# Reshaping a nanobody against a KilA-N domain

The starting design was a 113-residue nanobody aimed at a KilA-N DNA-binding domain-containing protein from Spiribacter. All structures and binding effects here were computed, not measured.

Target: MNPPGTALYRHRGVDVATLRQLDQWAAAPKGTAFRAFKRCQAGLVEERDFFVEPIDAPSDAAAAALIERLRADGRLYPSSHVAILLSRAACSRLQVMPGSDGR

Starting nanobody: DVQLVESGGGLVQPGGSLRLSCAASESIVRYNQLAWYRQGPGEQRELVAVIFLFDDTEYADSVKGRFTISRDNAKNMVYLLMSNLRPEDTAVYYCNRYRRGPWGQGTQVTVSS

The two are predicted to dock like this:
């Protein structure tokens, strides 16, 4: 899946995108990318394929700055407690498409 | 990197129950793939259970329906509740991040009549 010209973010030396970005790119309802992530997560390696940053307690100053930028750019749902940050490869593996089940 | 220390092992009769604990040196909220492994005598270490983001779980076929993995983020603890224990569950049990080393000392579980 090729993102439609939307910039990726940089986290820990990796280009990443949020679940909301995947929903936006796919023109899919809220929750579509999340369900795809849950379906795929056993095959994903934390801190290689994705990162988790608690939104109210980011791991360091760089993570805090990223969270603020993601919020300002509308890349996080207001209901989120953590930011799930997916590498390019992980985004491709999720294969987010329009639909209620994240296929 | 987070340190994980196992405890709660012991000697138990077949059919018995035991709860293992894993204490983390730092907050586990950001470590969303946490697991229990075990190594029986002369065997390779094997995955027993993993808890994922938002408390999704997966289990080895040999323990499904008998073991329950859980986490308490406020206490920085991961647990393994083992029920209906069998002699083949005898092993050293380890808590770690999913598909990560290095390993701690583990906690011995011995199921014997």
């Amino acid at each position: 899946m090729n993102p439609p010209g939307t910039a990726l973010y940089r986290h820990r030396g990796v280009d990443v995108a949020t679940l909301r970005q995947l929903d936006q790119w796919a023109a899919a309802p809220k929750g579509t990318a999340f369900r795809a992530f849950k379906r795929c997560q056993a095959g994903l390696v934390e801190e290689r394929d994705f990162f988790v940053e608690p939104i109210d307690a980011p791991s360091d100053a760089a993570a805090a700055a990223l969270i603020e930028r993601l919020r300002a750019d509308g890349r996080l749902y207001p209901s989120s407690h953590v930011a799930i940050l997916l590498s390019r490869a992980a985004c491709s593996r999720l294969q987010v498409m329009p639909g209620s089940d994240g296929r | 990197d987070v340190q994980l220390v196992e405890s709660g092992g012991g000697l138990v009769q077949p059919g018995g129950s035991l709860r293992l604990s894993c204490a983390a040196s730092e907050s586990i909220v950001r470590y969303n793939q946490l697991a229990w492994y075990r190594q029986g005598p002369g065997e390779q270490r094997e995955l027993v259970a993993v808890i994922f983001l938002f408390d999704d779980t997966e289990y080895a076929d040999s323990v499904k329906g008998r073991f329950t993995i859980s986490r308490d983020n406020a206490k920085n603890m991961v647990y393994l509740l083992m029920s209906n224990l069998r002699p083949e569950d005898t092993a050293v049990y380890y808590c770690n991040r999913y598909r990560r080393g290095p390993w701690g000392q583990g906690t011995q579980v011995t199921v014997s009549s």

Numbering runs sequentially along each chain, without an antibody scheme. The nanobody's CDR2 covered a target helix and neighboring strands, including Phe34, Phe37 and Ile84. CDR1 reached from the target's Gln41 to Pro54, while CDR3 offered arginines to the helix end and the acidic loop beyond it.

## Step 1: R99G

The model predicted impaired binding for R99G. The binder's Arg99, in CDR3, had hydrogen-bonded to the backbone of target Ala42. Glycine removes the side chain and may loosen the loop; the variant could not be placed reliably.

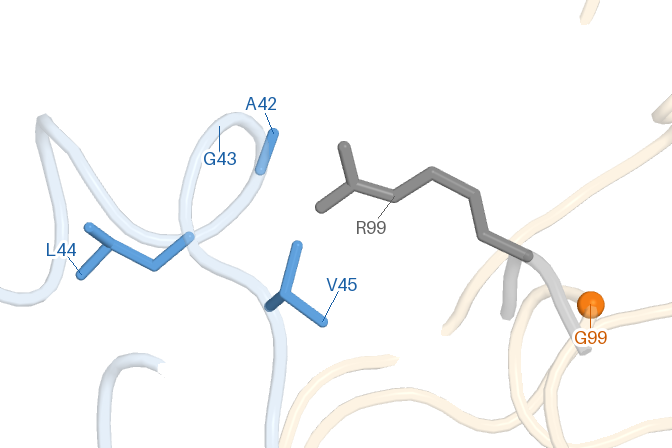
R99G near target Ala42 and Val45, with the old side chain gray, the new orange and target residues blue. Here and below, any dashes link polar atoms that lie close in one sampled model; only those that persist from model to model count as bonds in the text.

## Step 2: F54I

Predicted affinity after F54I fell below that of the best design so far. The binder's Phe54, in CDR2, had rested against target Phe34 and Ile84. Isoleucine's position was uncertain, but it may cover this greasy patch less well than a flat ring.

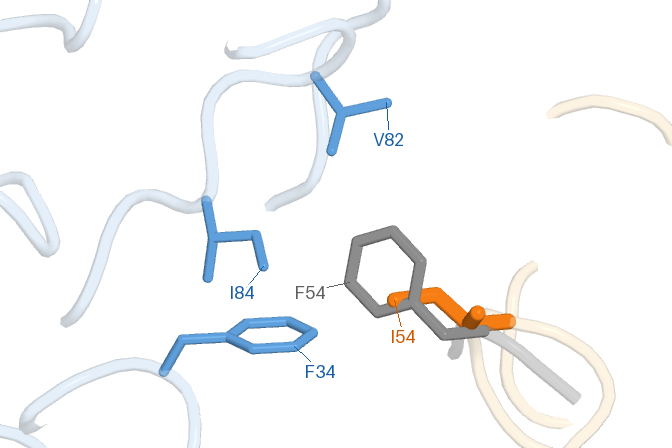
F54I beside target Phe34, Val82 and Ile84.

## Step 3: R100N

According to the model, R100N decreased binding. The binder's Arg100 had made a salt bridge with target Glu47 and a hydrogen bond to the Glu46 backbone. No dependable pose emerged; short, neutral asparagine presumably suits this acidic loop poorly.

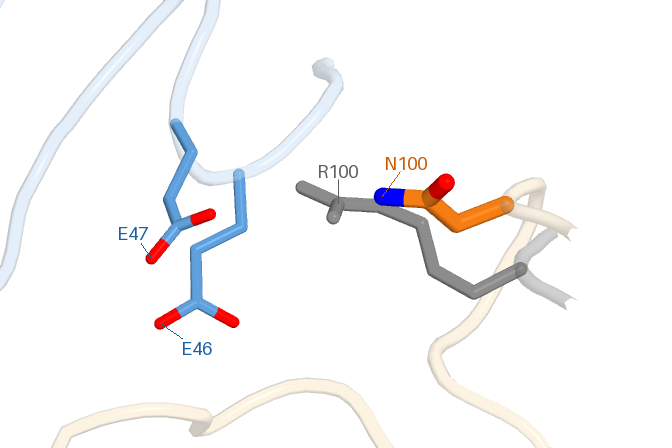
R100N beside target Glu46 and Glu47.

## Step 4: R30L+F52S+D56L

The R30L+F52S+D56L variant was predicted to bind worse, with no settled pose. The binder's Arg30 had touched target Pro54 and Ser59, Phe52 had covered target Gln41 and Ala42, and Asp56 had bonded with target Lys38 and Gln41. Relieving possible repulsion between Arg30 and target Arg12 may not have offset the other changes.

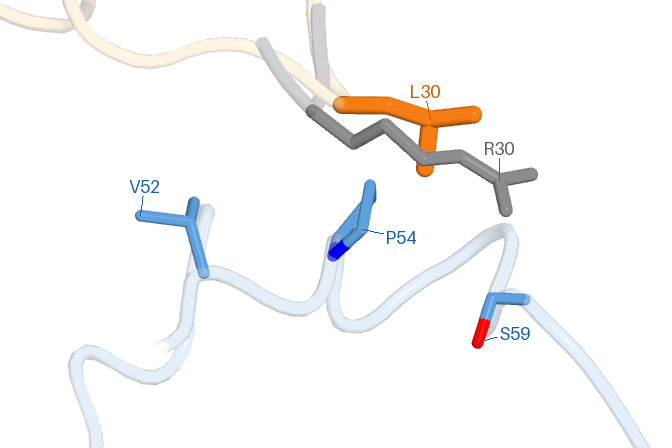
R30L near target Val52, Pro54 and Ser59.

## Step 5: F52N

F52N appeared unfavorable to modelled binding. The binder's Phe52 had lain against target Gln41 and Ala42, a helix surface that small, polar asparagine probably covers poorly. The variant's placement was unreliable.

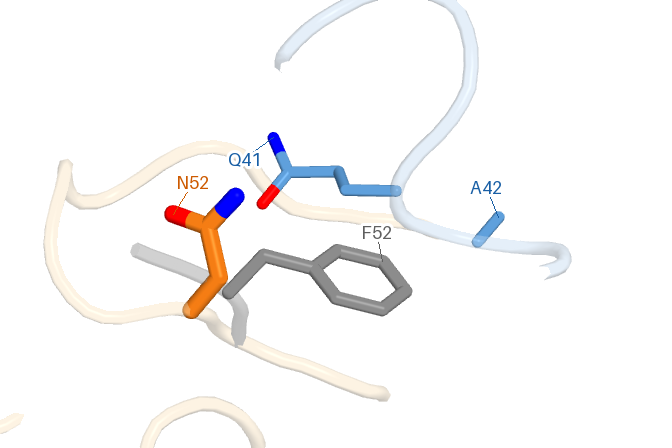
F52N, overlaid on the earlier pose, beside target Gln41 and Ala42.

## Step 6: N32M+L53F+Y98H

The prediction for N32M+L53F+Y98H was weaker binding. The binder's Asn32 had contacted target Glu46 and Val52, Leu53 had nestled among target Phe37, Val52 and Ile84, and Tyr98 had grazed target Ala42. Crowding is plausible, but without a trustworthy pose no single change can be blamed.

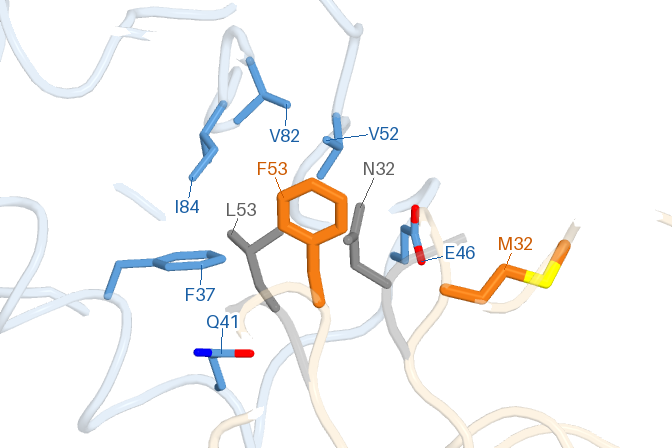
L53F and N32M near target Phe37, Glu46, Val52 and Ile84.

## Step 7: V29I

Computed affinity after V29I stood far above that of the best design so far, and the change was kept. In CDR1, Val29 had touched target Pro54, yet Ile29 had no lasting target contact. Elsewhere, binder Phe54 gained target Val82 and Tyr98 settled against target Ala42, while Gln33 lost a backbone hydrogen bond to target Glu46. The extra carbon may have repositioned the loops, though the contacts hardly explain so large a gain.

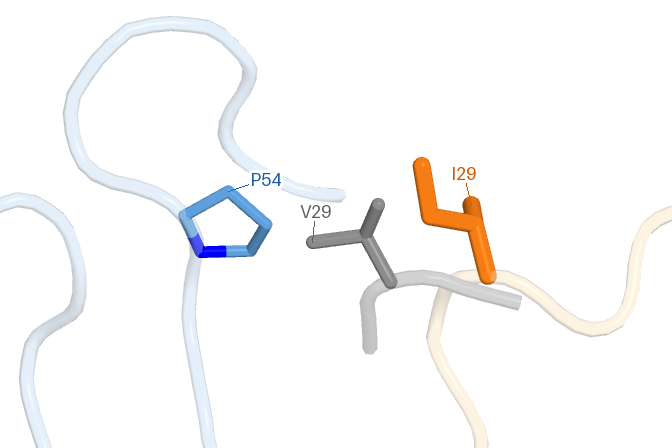
V29I near target Pro54.

## Step 8: F54W+D56E+R97S

In the model, F54W+D56E+R97S sharply decreased binding and left the pose unresolved. It enlarged the binder's ring against target Phe34 and Val82, lengthened the acid paired with target Lys38, and removed the arginine bridging target Glu46 and Glu47. Any of these could have contributed.

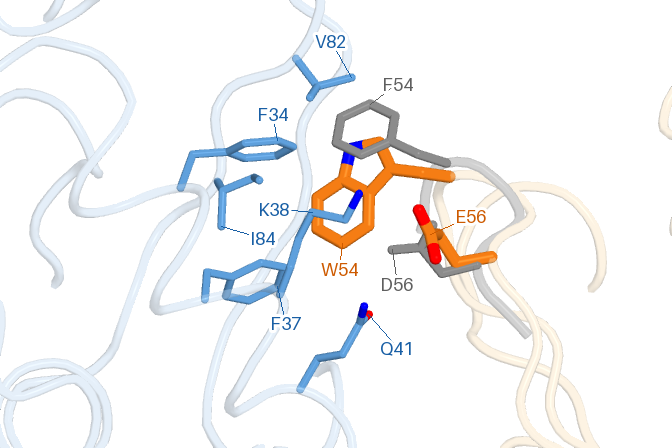
F54W and D56E, overlaid on the earlier pose, near target Phe34, Lys38, Gln41 and Val82.

## Step 9: Q33R

The Q33R variant was expected to bind far worse. The binder's Gln33 had hydrogen-bonded to the backbone of target Leu44 and Glu46 and leaned against Val45 and Phe50. The longer arginine may not have fitted with these particular binder neighbors, although no reliable pose showed why.

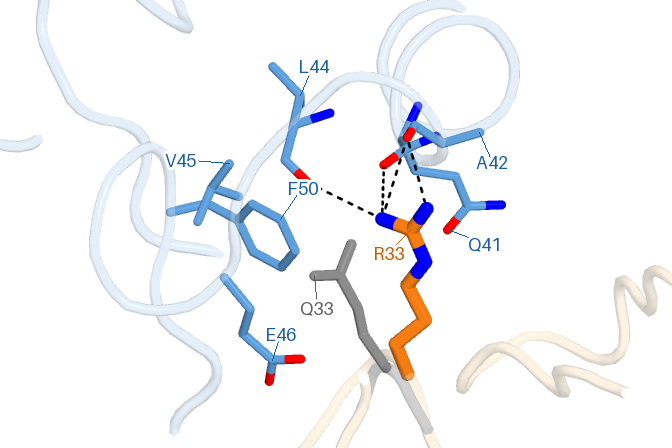
Q33R near target Leu44, Val45, Glu46 and Phe50.

## Step 10: F52L

F52L seemed to hurt predicted binding. Leucine covered target Gln41 and Ala42 just as phenylalanine had, but CDR1's contacts shifted. Binder Tyr31 gained target Pro54 and Val82, and Gln33 bonded to the target's Gln41 backbone, while Asn32 lost its hold on target Glu46. That trade may have been costly here.

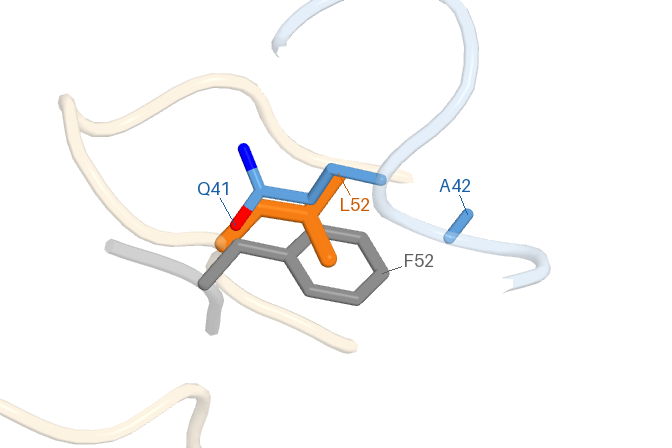
F52L against target Gln41 and Ala42.

## Step 11: R99H

The model reported greatly impaired binding for R99H. The binder's Arg99 had bonded to the target's Ala42 backbone and lain along Val45; histidine only brushed them. Binder Arg97 also lost its salt bridge to target Glu46, suggesting that the rigid ring disturbed CDR3.

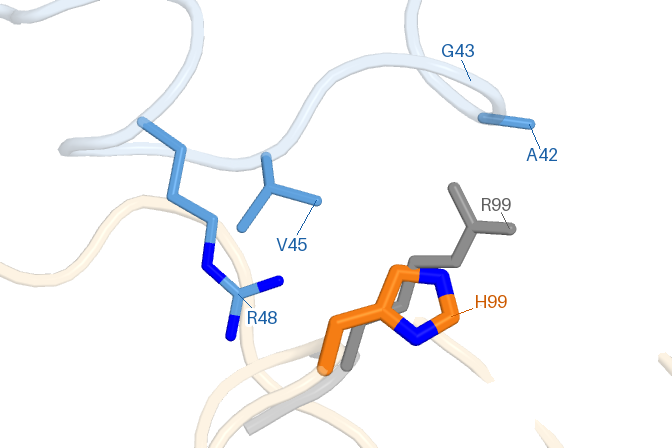
R99H near target Ala42, Gly43, Val45 and Arg48.

## Step 12: Y31L+D56E+R99Y

Predicted affinity after Y31L+D56E+R99Y lay far below that of the best design so far, with no credible pose. The binder's Tyr31 had only skimmed target Glu46, whereas Asp56 and Arg99 had both bonded to the target helix. Another ring at 99 is a suspect, but its effect was not isolated.

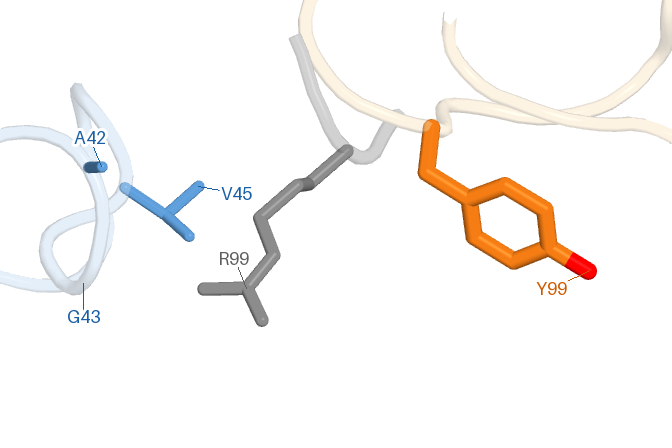
R99Y, overlaid on the earlier pose, near target Ala42, Gly43 and Val45.

## Step 13: R97I

By the model's account, R97I greatly decreased binding. The binder's Arg97 had formed salt bridges with target Glu46 and Glu47, which isoleucine cannot do. The variant had no secure placement, consistent with this loop needing a positive partner.

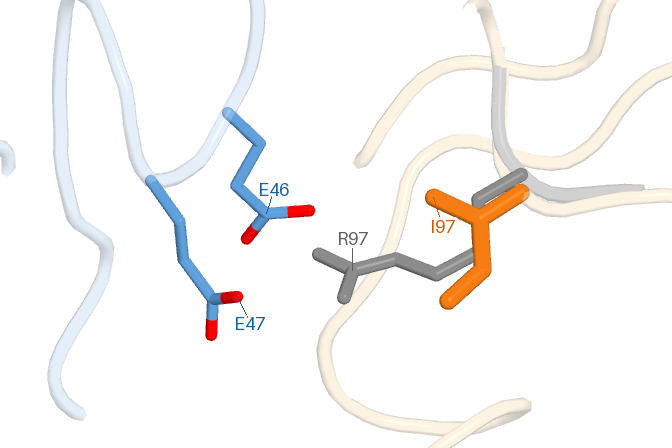
R97I, overlaid on the earlier pose, beside target Glu46 and Glu47.

## Step 14: D56Q

The D56Q variant was predicted to bind better and was carried forward. The binder's Gln56 traded aspartate's salt bridge with target Lys38 for a hydrogen bond to that residue's backbone, and kept the bond to target Gln41. Binder Leu53 also gained a backbone hydrogen bond to target Gln41. A longer, neutral amide may seat CDR2 better than an exposed charge pair.

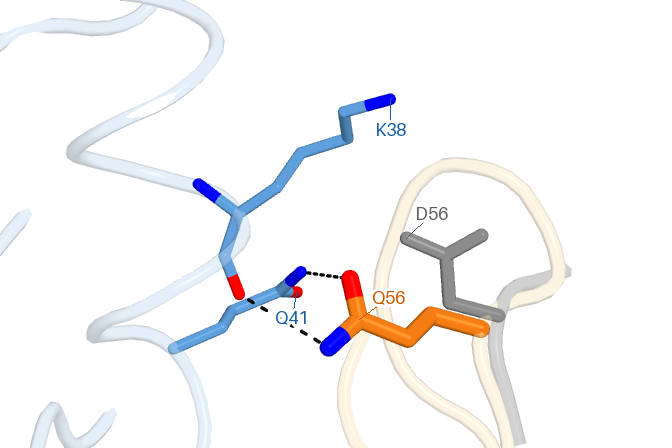
D56Q beside target Lys38 and Gln41.

## Step 15: Y31I+Q33R+F52L

Y31I+Q33R+F52L appeared favorable to computed binding, and all three changes were kept. The binder's Ile31 made no steady contact, Arg33 bonded to the target backbone at Gln41 and Leu44 while touching Phe50, and Leu52 still covered target Gln41 and Ala42. Binder Leu53 swapped target Ile84 for Phe50, Arg99 swapped target Val45 for a bond to the Gly43 backbone, and Asn32 lost a backbone bond to target Glu46.

Q33R and F52L had each fared worse alone, before D56Q was present. Smaller neighbors may have made room for arginine, but no single change can take the credit.

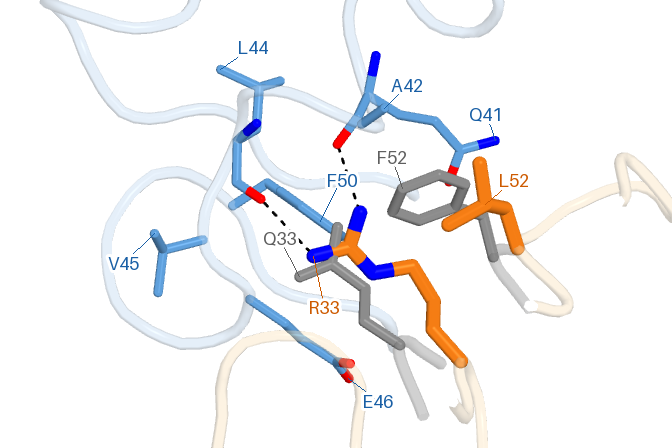
Q33R and F52L near target Gln41, Ala42, Leu44 and Phe50.

## Step 16: F54L

The model indicated severely impaired binding for F54L. The binder's Phe54 had by now touched target Phe34, Phe37, Lys38, Val82 and Ile84. As with isoleucine, the pose became uncertain, suggesting that a branched aliphatic side chain cannot replace this ring.

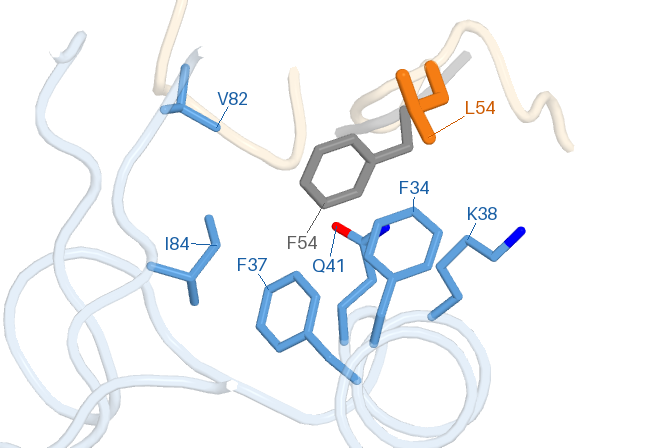
F54L, overlaid on the earlier pose, among target Phe34, Phe37, Lys38, Val82 and Ile84.

## Step 17: R99L

Predicted affinity after R99L was about level with that of the best design so far, which kept its arginine. Binder Leu99 gave up hydrogen bonds to the target's Ala42 and Gly43 backbone but rested against Val45. Hydrophobic contact apparently compensated, so those bonds seem dispensable in this setting.

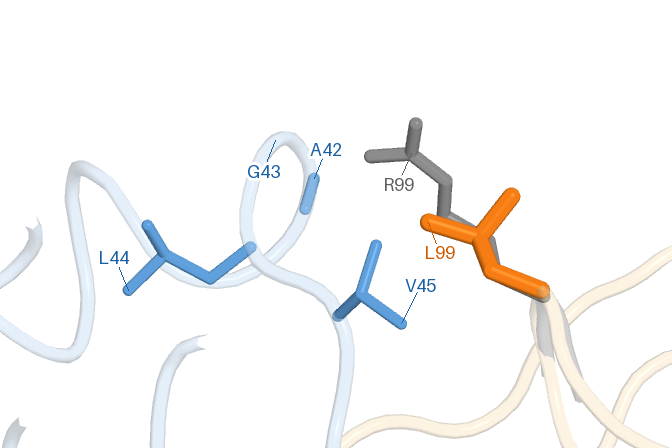
R99L near target Ala42, Gly43 and Val45.

## What this target wants

The best design overall carried V29I+Y31I+Q33R+F52L+D56Q. It had a confidently modelled interface and was predicted to bind far better than the start.

Final nanobody: DVQLVESGGGLVQPGGSLRLSCAASESIIRINRLAWYRQGPGEQRELVAVILLFDQTEYADSVKGRFTISRDNAKNMVYLLMSNLRPEDTAVYYCNRYRRGPWGQGTQVTVSS

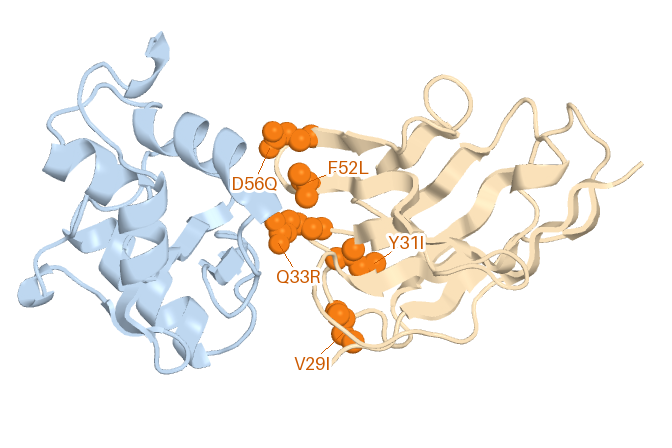
The final complex, with the target pale blue, the binder pale orange and changed side chains as orange spheres.

The predictions favor a hydrophobic CDR2 core, with Phe54 against target Phe34, Phe37, Val82 and Ile84, flanked by Leu53 and a nonpolar residue at 52. Beside it, they prefer Gln56 to aspartate for hydrogen bonding to the target helix. In CDR3, they favor Arg97 and Arg100 facing target Glu47, while position 99 accepts arginine or leucine.

In CDR1, the predictions favor Ile29, probably for loop shape, and a hydrogen-bond donor at 33 facing the target backbone around Leu44. Arginine worked there only alongside Ile31, Leu52 and Gln56. They argue against aliphatic replacements at binder position 54, small polar residues at 52, glycine or rings at 99, and removing the positive charge at 97 or 100.